The starting design is an antibody Fv modelled against the ATP-cone domain of the transcriptional repressor NrdR from Halomicrobium mukohataei. Its heavy chain (HC) lies on the target's helices, and its light chain (LC) mostly meets the adjoining strands.

Target: LQVKKRDGTIESFDRQKLRAGIERAVEKRDVTETTVTALVDDVESELQGREARIVSSSLIGELVSESLRTLDKVAYIRFVSVYKAFSEPQE

Starting design: VH: QVELVQSGAEVKKPGESLKISCKGSGYDFTMHPIGWVRQAPGKGLEWMGEIDPGDSDTEYSPSFQGQVTISADKSISTAYLQWSSLKASDTAMYYCARIMGFSKVLDYWGQGTLVTVSS VL: DIALTQPASVSGSPGQSITISCTGTSSDLIANADVSWYQQHPGKAPKLMIYENIVLGSGVSNRFSGSKSGNTASLTISGLQAEDEADYYCSSYLDSLKRHVFGGGTKLTVL

The predicted pose of the binder on its target:
Amino acid sequence: LQVKKRDGTIESFDRQKLRAGIERAVEKRDVTETTVTALVDDVESELQGREARIVSSSLIGELVSESLRTLDKVAYIRFVSVYKAFSEPQE
Amino acid sequence: QVELVQSGAEVKKPGESLKISCKGSGYDFTMHPIGWVRQAPGKGLEWMGEIDPGDSDTEYSPSFQGQVTISADKSISTAYLQWSSLKASDTAMYYCARIMGFSKVLDYWGQGTLVTVSS
Amino acid sequence: DIALTQPASVSGSPGQSITISCTGTSSDLIANADVSWYQQHPGKAPKLMIYENIVLGSGVSNRFSGSKSGNTASLTISGLQAEDEADYYCSSYLDSLKRHVFGGGTKLTVL
Repeated sequence: LQVKKRDGTIESFDRQKLRAGIERAVEKRDVTETTVTALVDDVESELQGREARIVSSSLIGELVSESLRTLDKVAYIRFVSVYKAFSEPQE
Repeated sequence: QVELVQSGAEVKKPGESLKISCKGSGYDFTMHPIGWVRQAPGKGLEWMGEIDPGDSDTEYSPSFQGQVTISADKSISTAYLQWSSLKASDTAMYYCARIMGFSKVLDYWGQGTLVTVSS
Repeated sequence: DIALTQPASVSGSPGQSITISCTGTSSDLIANADVSWYQQHPGKAPKLMIYENIVLGSGVSNRFSGSKSGNTASLTISGLQAEDEADYYCSSYLDSLKRHVFGGGTKLTVL
């Protein structure tokens, strides 16, 4: 499974990279390791249900943000802010 | 599992009002904007505008600003497209579609509502 | 004048490959924007086929592929089949205008 990044580059899907991104968003929040694992598993399961070999990082970001919004709104805001700042060109 | 179900076909006369609906299911309705797309008979797709159901923020295409009202009722997961006074030129198929937040694509579409306006 | 230009029609025989183009009316309209492609059969709602220039929509066959070079995007269908006969629309979201734009559509005929 390959991931198309916002800059157009393609890399292999990395479960640990996904987990690390979620862990940063929930840092110092009341969110357990088990909850993070379940979120990572849910995202990975959704991606595996697709026929395509390439998925976009936008889709991954969307799935994570949906889960984080119901889980912890501060973590949601952190995740979306980092994603949007990286993805949007300034001026 | 994501599904958008639109209200049924309408036959109206010029000058009448109309409100058509688009009900979303299988996802958190407040996480995704709903867009409206017009297709006149035999013609292409035209962007009308969108609403974010979370805060009711709307954006209209310049061609449709002031011509229609887009609204939503998040308590029943439903978006609306409304005319106060229909014209014969409003005869078209109207689609609603869900908008992905980061990629801005229309990933799921309703089945369409045919609106016919004639004397 | 903001538009996406597509050929009005294209045709091909079963098993062949065909390509549908989509070009911005100004020379950089979509050069730095993502393009998506929608398929519409008669009487049916459009279906997302390709987004972000190259990414397949959910449940879309890998016979469909997309590309973009400068201000022109392309949709390619390989191994053409009768069910591919439909109208195809390109689209882009223009961040500066907070507006979606659709191309005029291309009717694909399978001979």

Every structure and outcome here is a computed prediction, with no lab measurement behind it. Numbering is sequential along each chain. Binder residues carry HC or LC, and all others belong to the target.

HC Phe102 nestles among Ser58, Gly61, Glu62, Ser65, Tyr83 and Lys84, while HC His32 hydrogen-bonds to Glu62 and Glu66. CDR-L2 covers Lys4. Each mutant is built on the best design so far, called the reference.

## Mutant 1

HC p.Met31Glu, HC p.Gly101Asp and LC p.Glu52Asp come together. HC Met31 rests against Ser65, Glu66, Arg69 and Tyr76, and the HC Gly101 backbone hydrogen-bonds to Glu62. LC Glu52 pairs with Lys4 and hydrogen-bonds to Ser58.

Predicted binding goes down sharply, and no reliable pose emerges. New carboxylates near Glu62 and Glu66 may be repelled, and the shorter LC Asp52 may not reach its partners.

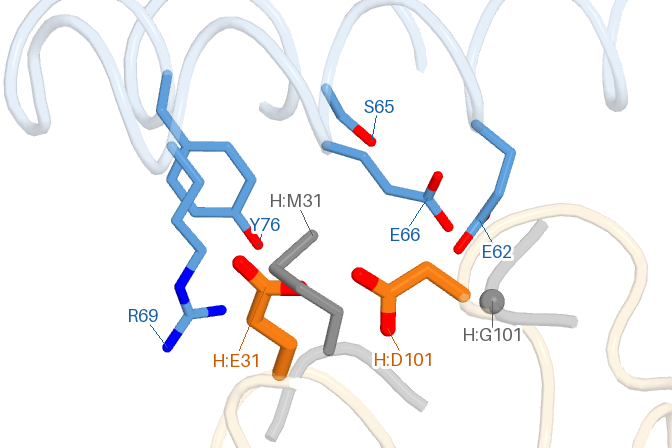
HC p.Met31Glu and HC p.Gly101Asp near Glu62, Glu66 and Arg69, with old side chains gray, new ones orange and target residues blue. These views use one predicted model apiece and draw its polar contacts as dashes; the discussion ignores those that don't recur across predictions.

## Mutant 2

HC p.Met31Asn alters the same helix contact, and HC p.Met100Leu replaces a CDR-H3 residue lying against Leu59.

This variant is predicted to bind about as well as the reference, which stays. HC Asn31 hydrogen-bonds to Arg69 and HC Leu100 leans on Glu62, perhaps offsetting the lost packing.

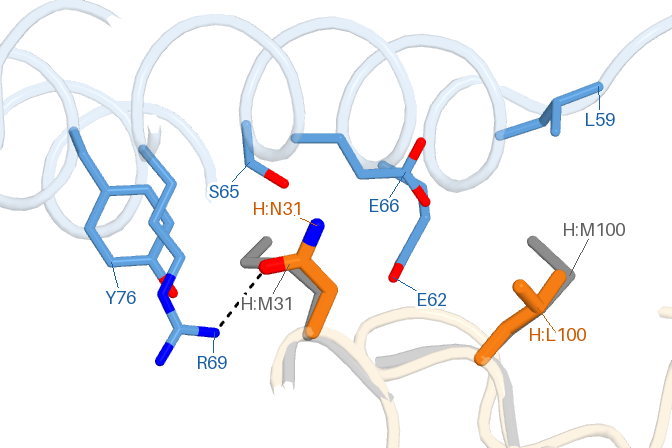
HC p.Met31Asn and HC p.Met100Leu with Leu59, Glu62 and Arg69.

## Mutant 3

HC p.Met31Asn now accompanies LC p.Val55Leu and LC p.Leu56Gln in CDR-L2. LC Val55 touches the target's Lys4 and Val55, while LC Leu56 has no steady partner.

Modelled binding remains comparable, so nothing is kept. HC Asn31 touches only Glu66, and LC Leu55 meets the target's Lys4, Ile54 and Ser56. The strand surface seems to accept either aliphatic residue.

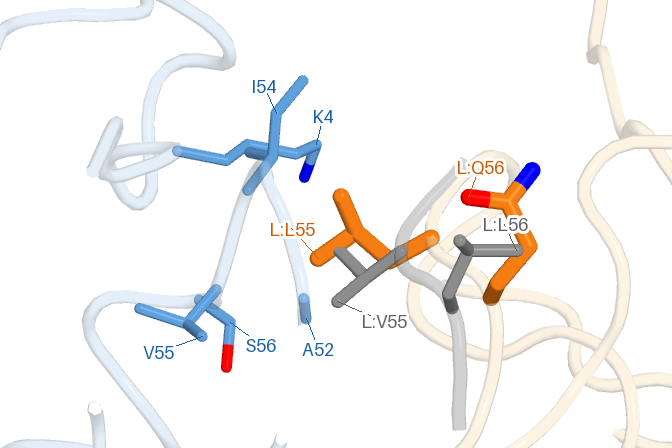
LC p.Val55Leu and LC p.Leu56Gln with the target's Lys4, Ile54, Val55 and Ser56.

## Mutant 4

LC p.Tyr51Leu replaces a framework residue that lies against Ser56 and hydrogen-bonds to it. LC p.Ile54Trp enlarges a residue touching Lys4.

The prediction is a large regression from the reference, with no trustworthy placement. Leucine cannot make the hydroxyl's bond and tryptophan may crowd the strands, so either could be responsible.

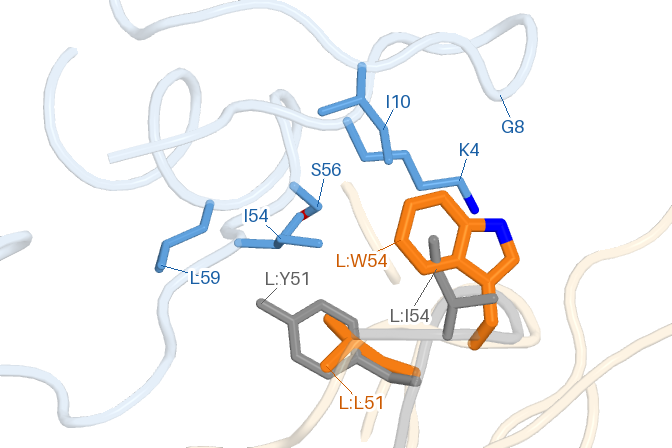
LC p.Ile54Trp and LC p.Tyr51Leu with Lys4, Ile10, Ser56 and Leu59.

## Mutant 5

This mutant combines HC p.Met31Phe, HC p.Gly101Ile and LC p.Leu56Gln. HC Met31 covers Ser65, Glu66, Arg69 and Tyr76, HC Gly101 offers Glu62 only its backbone, and LC Leu56 makes no lasting contact.

Modelled in complex, it is seemingly a stronger binder, and it becomes the reference. HC Phe31 keeps the same neighbours. HC Ile101 retains the backbone bond and adds packing against Glu62, although HC Phe102 loses its own backbone bond there. Burying more helix surface without adding charge plausibly helps.

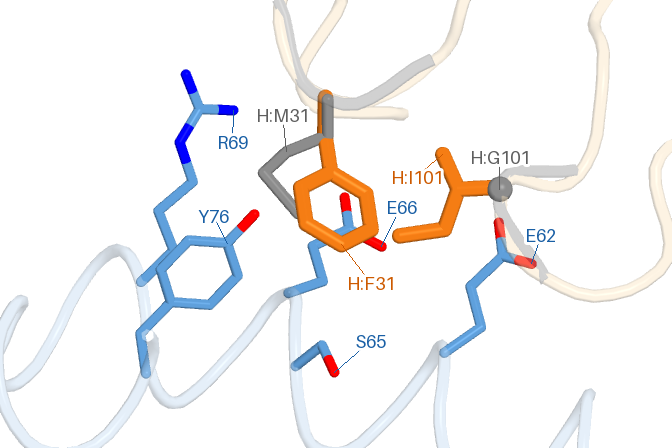
HC p.Met31Phe and HC p.Gly101Ile with Glu62, Ser65, Glu66, Arg69 and Tyr76.

## Mutant 6

HC p.Asp107Ala, LC p.Asn53Asp and LC p.His100Tyr change residues in CDR-H3, L2 and L3 that have no steady hold on the target.

Computed binding goes up slightly, and all three are carried forward. The new residues make no steady contact either, so the contacts leave the gain unexplained.

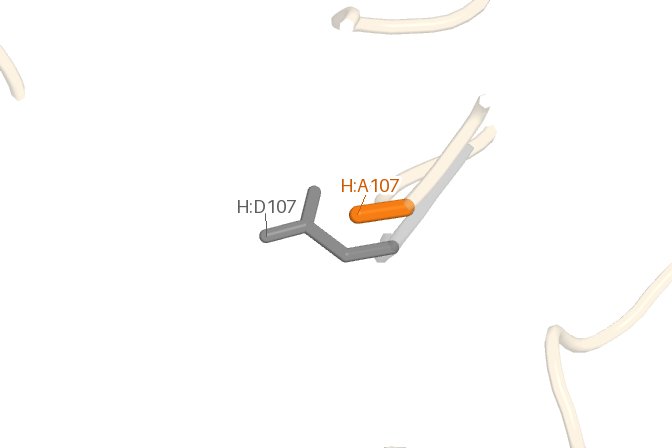
HC p.Asp107Ala, with no target residue near enough to draw.

## Mutant 7

HC p.Met100Leu returns with HC p.Tyr108Asp. In this reference HC Met100 touches Leu59 and Glu62, and HC Tyr108 grazes Arg50.

This variant is a weaker predicted binder than the reference. HC Leu100 keeps only Glu62, HC His32 and HC Ile101 stop packing there, and HC Asp28 approaches the like-charged Glu66. A new salt bridge from LC Asp34 to Arg6 apparently cannot compensate. Since mutant 2 tolerates the leucine, HC Asp108 or the changed background may matter more.

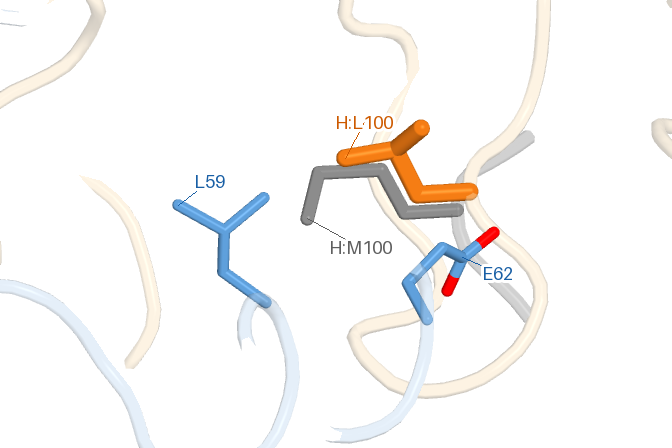
HC p.Met100Leu with Leu59 and Glu62.

## Mutant 8

HC p.Tyr27Gly and LC p.Gln56Asp sit at the rim, where HC Tyr27 brushes Glu66 and LC Gln56 brushes Ala52 and Arg53.

Predicted binding deteriorates badly, and the complex has no dependable pose. Such faint contacts hardly explain that. One possibility is that the tyrosine supports the shape of CDR-H1, which glycine would loosen.

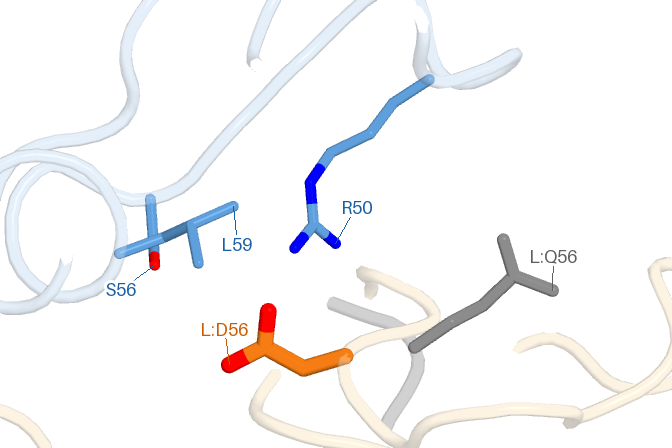
LC p.Gln56Asp with Arg50, Ser56 and Leu59, the old binder overlaid on the new pose.

## Mutant 9

Here HC p.Phe31Gln joins HC p.Ser103Asp and LC p.Gln56Leu. HC Phe31 covers its helical patch, HC Ser103 skims Ser56 and Ser58, and LC Gln56 skims Ala52 and Arg53.

The computed result is a step back from the reference. HC Gln31 touches Tyr76 and hydrogen-bonds to Lys84, HC Asp103 engages Arg6 and Ser58, and LC Leu56 meets Ala52. However, HC His32 lets go of Glu62 and HC Met100 leaves Leu59, so the new polar bonds seem to cost central contacts.

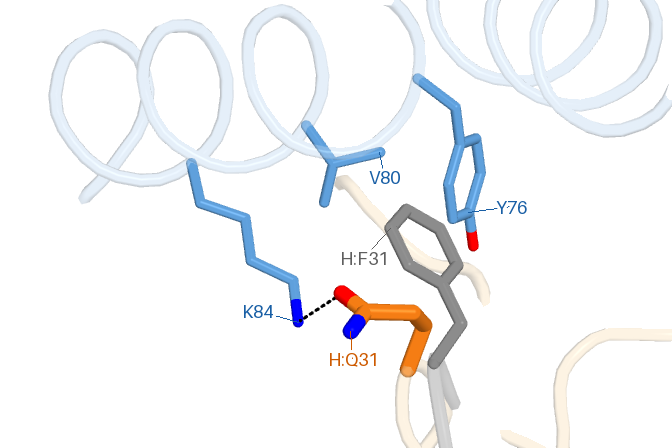
HC p.Phe31Gln with Tyr76, Val80 and Lys84, the old binder overlaid on the new pose.

## Mutant 10

HC p.Phe31Ile, HC p.His32Tyr and HC p.Ile101Phe all face the helices. HC Phe31 reaches from Ser65 to Tyr76, while HC His32 and HC Ile101 both hold Glu62.

In the model, this mutant looks a much weaker binder. HC Ile31 touches only Arg69, HC Tyr32 bonds to Glu62 and Glu66, and HC Phe101 turns toward Val80 and Lys84. HC Met100 loses Leu59 and LC Glu52 loses its Lys4 salt bridge. The larger rings may disturb how the loops sit.

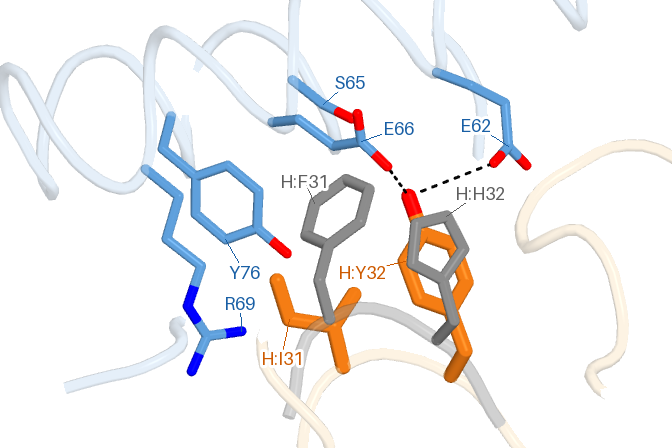
HC p.Phe31Ile and HC p.His32Tyr with Glu62, Glu66, Arg69 and Tyr76.

## Mutant 11

HC p.Pro33Leu and LC p.Asn32Tyr alter the first CDR of each chain, at residues without steady target contacts.

Expected binding goes down. Neither replacement finds a partner, but HC Ile101 loses its packing on Glu62 while the LC picks up the target's Ala52, Arg53 and Ile54. An indirect effect is likely, perhaps from losing the proline's rigidity.

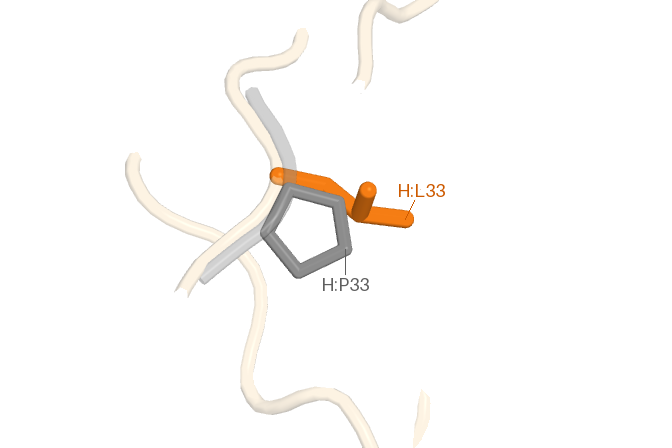
HC p.Pro33Leu, with no target residue within drawing range.

## Mutant 12

The substitutions are HC p.Thr30Gln, HC p.Phe31His and HC p.Met100Asn. HC Thr30 hydrogen-bonds to Arg69, HC Phe31 covers the patch around it, and HC Met100 lies on Leu59 and Glu62.

This is a predicted regression from the reference. The pose shifts, bringing HC His31 to Ile77 and Val80 and HC Gln30 just within reach of Lys84. HC Asn100 bonds to Glu62, but HC His32 leaves it. More polar side chains may hold the original position less well.

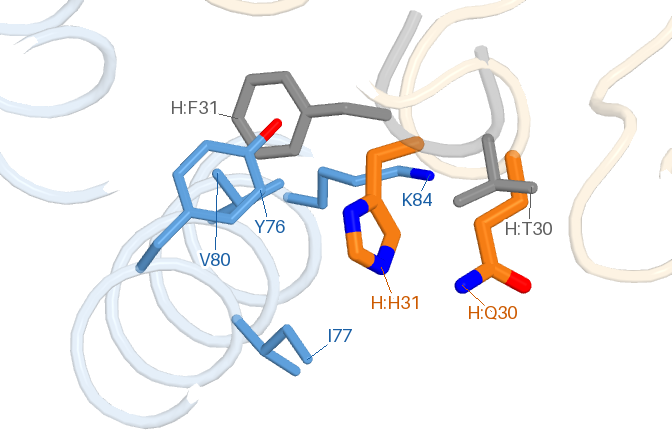
HC p.Phe31His and HC p.Thr30Gln with Ile77, Val80 and Lys84, the old binder overlaid on the new pose.

## Mutant 13

HC p.Phe31Met and LC p.Gln56Leu restore two starting residues, replacing the ring on the helical patch and the glutamine grazing Ala52 and Arg53.

The variant is predicted to be about equally effective, so the reference stands. HC Met31 covers the same patch and LC Leu56 rests on Ala52. Because this undoes all of mutant 5 except HC Ile101, that isoleucine is the likeliest source of the earlier gain.

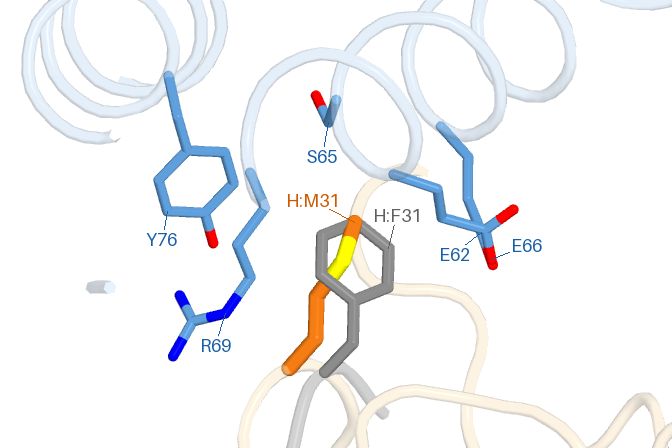
HC p.Phe31Met with Ser65, Glu66, Arg69 and Tyr76.

## Mutant 14

HC p.Thr30Glu, HC p.Phe102Thr and LC p.Ile54Gln span the interface. HC Thr30 bonds to Arg69, HC Phe102 sits among Ser58, Gly61, Glu62, Ser65 and Tyr83, and LC Ile54 touches Lys4.

Modelled binding deteriorates severely, leaving no credible pose. Threonine probably cannot fill the space the ring vacates, though the other substitutions may contribute.

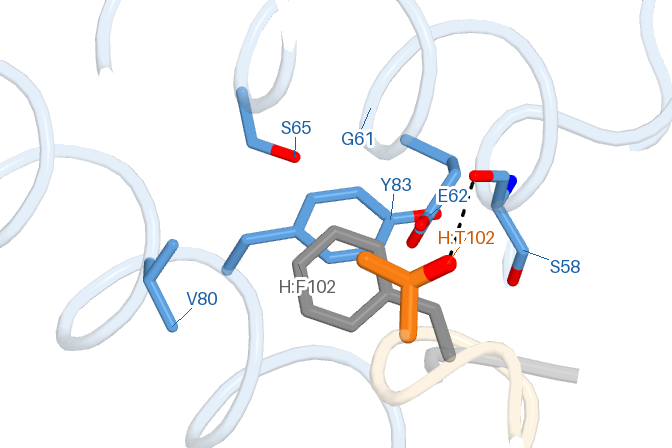
HC p.Phe102Thr with Ser58, Gly61, Glu62 and Tyr83.

## Mutant 15

HC p.Asp57Lys in CDR-H2 and HC p.Ile99Gly in CDR-H3 replace residues with no consistent target partner.

The modelled mutant appears a slightly stronger binder and becomes the reference. Neither new residue holds the target, but HC Arg98 forms a salt bridge with Glu62, and Ser58 gains packing from HC Met100 and a backbone bond from HC Phe102. Some packing on Ser65 and Glu66 is lost. Glycine may let CDR-H3 resettle, or the added positive charge may suit the acidic helix.

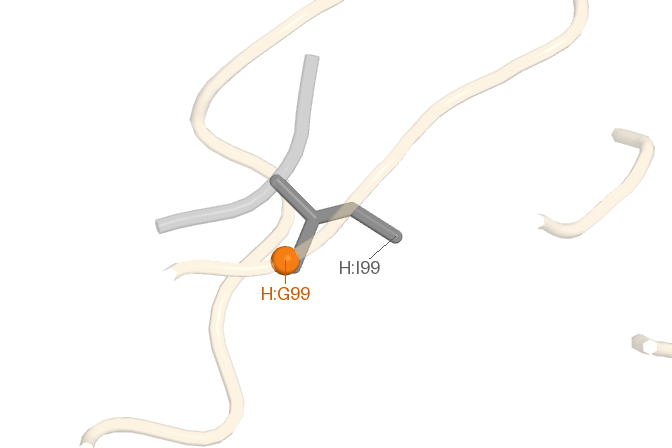
HC p.Ile99Gly, with no target residue close enough to show.

## Mutant 16

This mutant carries HC p.Asp28Thr, HC p.Phe31Asn and HC p.Ile101Leu. HC Asp28 grazes Arg69, HC Phe31 now rests on Tyr76 alone, and HC Ile101 holds Glu62 by packing and a backbone bond.

Predicted binding goes down. HC Thr28 bonds to Arg69, HC Asn31 bonds to Tyr76, and HC Leu101 holds Glu62 as before. However, HC Phe102 loses Phe79 and Lys84, suggesting that seating this ring matters more than extra hydrogen bonds at the rim.

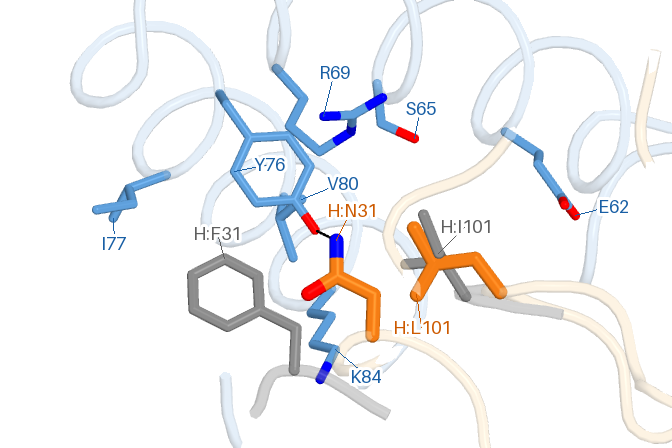
HC p.Ile101Leu and HC p.Phe31Asn with Glu62, Arg69, Tyr76 and Lys84.

## The resulting design

The best design overall is mutant 15: VH: QVELVQSGAEVKKPGESLKISCKGSGYDFTFHPIGWVRQAPGKGLEWMGEIDPGDSKTEYSPSFQGQVTISADKSISTAYLQWSSLKASDTAMYYCARGMIFSKVLAYWGQGTLVTVSS VL: DIALTQPASVSGSPGQSITISCTGTSSDLIANADVSWYQQHPGKAPKLMIYEDIVQGSGVSNRFSGSKSGNTASLTISGLQAEDEADYYCSSYLDSLKRYVFGGGTKLTVL

Its HC carries p.Met31Phe, p.Asp57Lys, p.Ile99Gly, p.Gly101Ile and p.Asp107Ala, and its LC carries p.Asn53Asp, p.Leu56Gln and p.His100Tyr. It is predicted to bind far better than the start, with moderate confidence in the modelled interface.

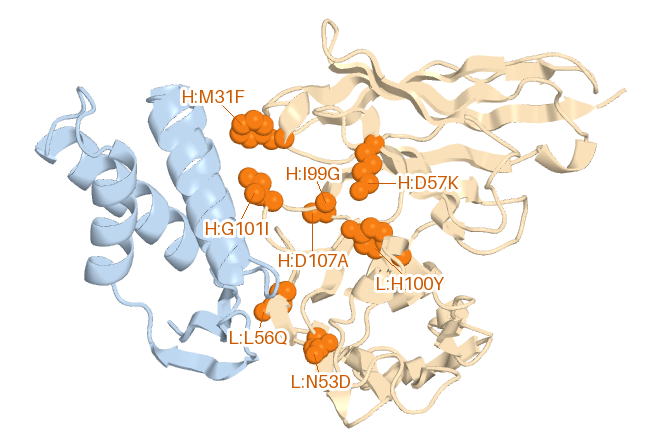
The final complex, with the target pale blue, the binder pale orange and side chains differing from the start as orange spheres.

## What this target wants

The predictions favor a hydrophobic CDR-H3 tip on the helices. HC Phe102 supplies an aromatic ring between the Ser58 to Glu62 stretch and Phe79, Val80, Tyr83 and Lys84. HC Met100 covers Ser58 and Leu59, while HC Ile101 lies against Glu62 and HC Arg98 meets its charge. HC position 31 takes phenylalanine or methionine about equally, and asparagine is tolerated in the starting background.

On the strand side, the favored design keeps hydrogen-bonding side chains at LC Tyr51 and LC Glu52 for Ser56 and Ser58, with aliphatic LC Ile54 and LC Val55 over Lys4.

The predictions disfavor combinations that add acids beside Glu62 and Glu66, shrink HC Phe102, put larger rings at HC positions 32 and 101, or remove possible loop supports such as HC Tyr27 and HC Pro33. None of these is tested alone, so each warning is tentative. Above all, avoid gaining polar bonds at the rim at the expense of central packing.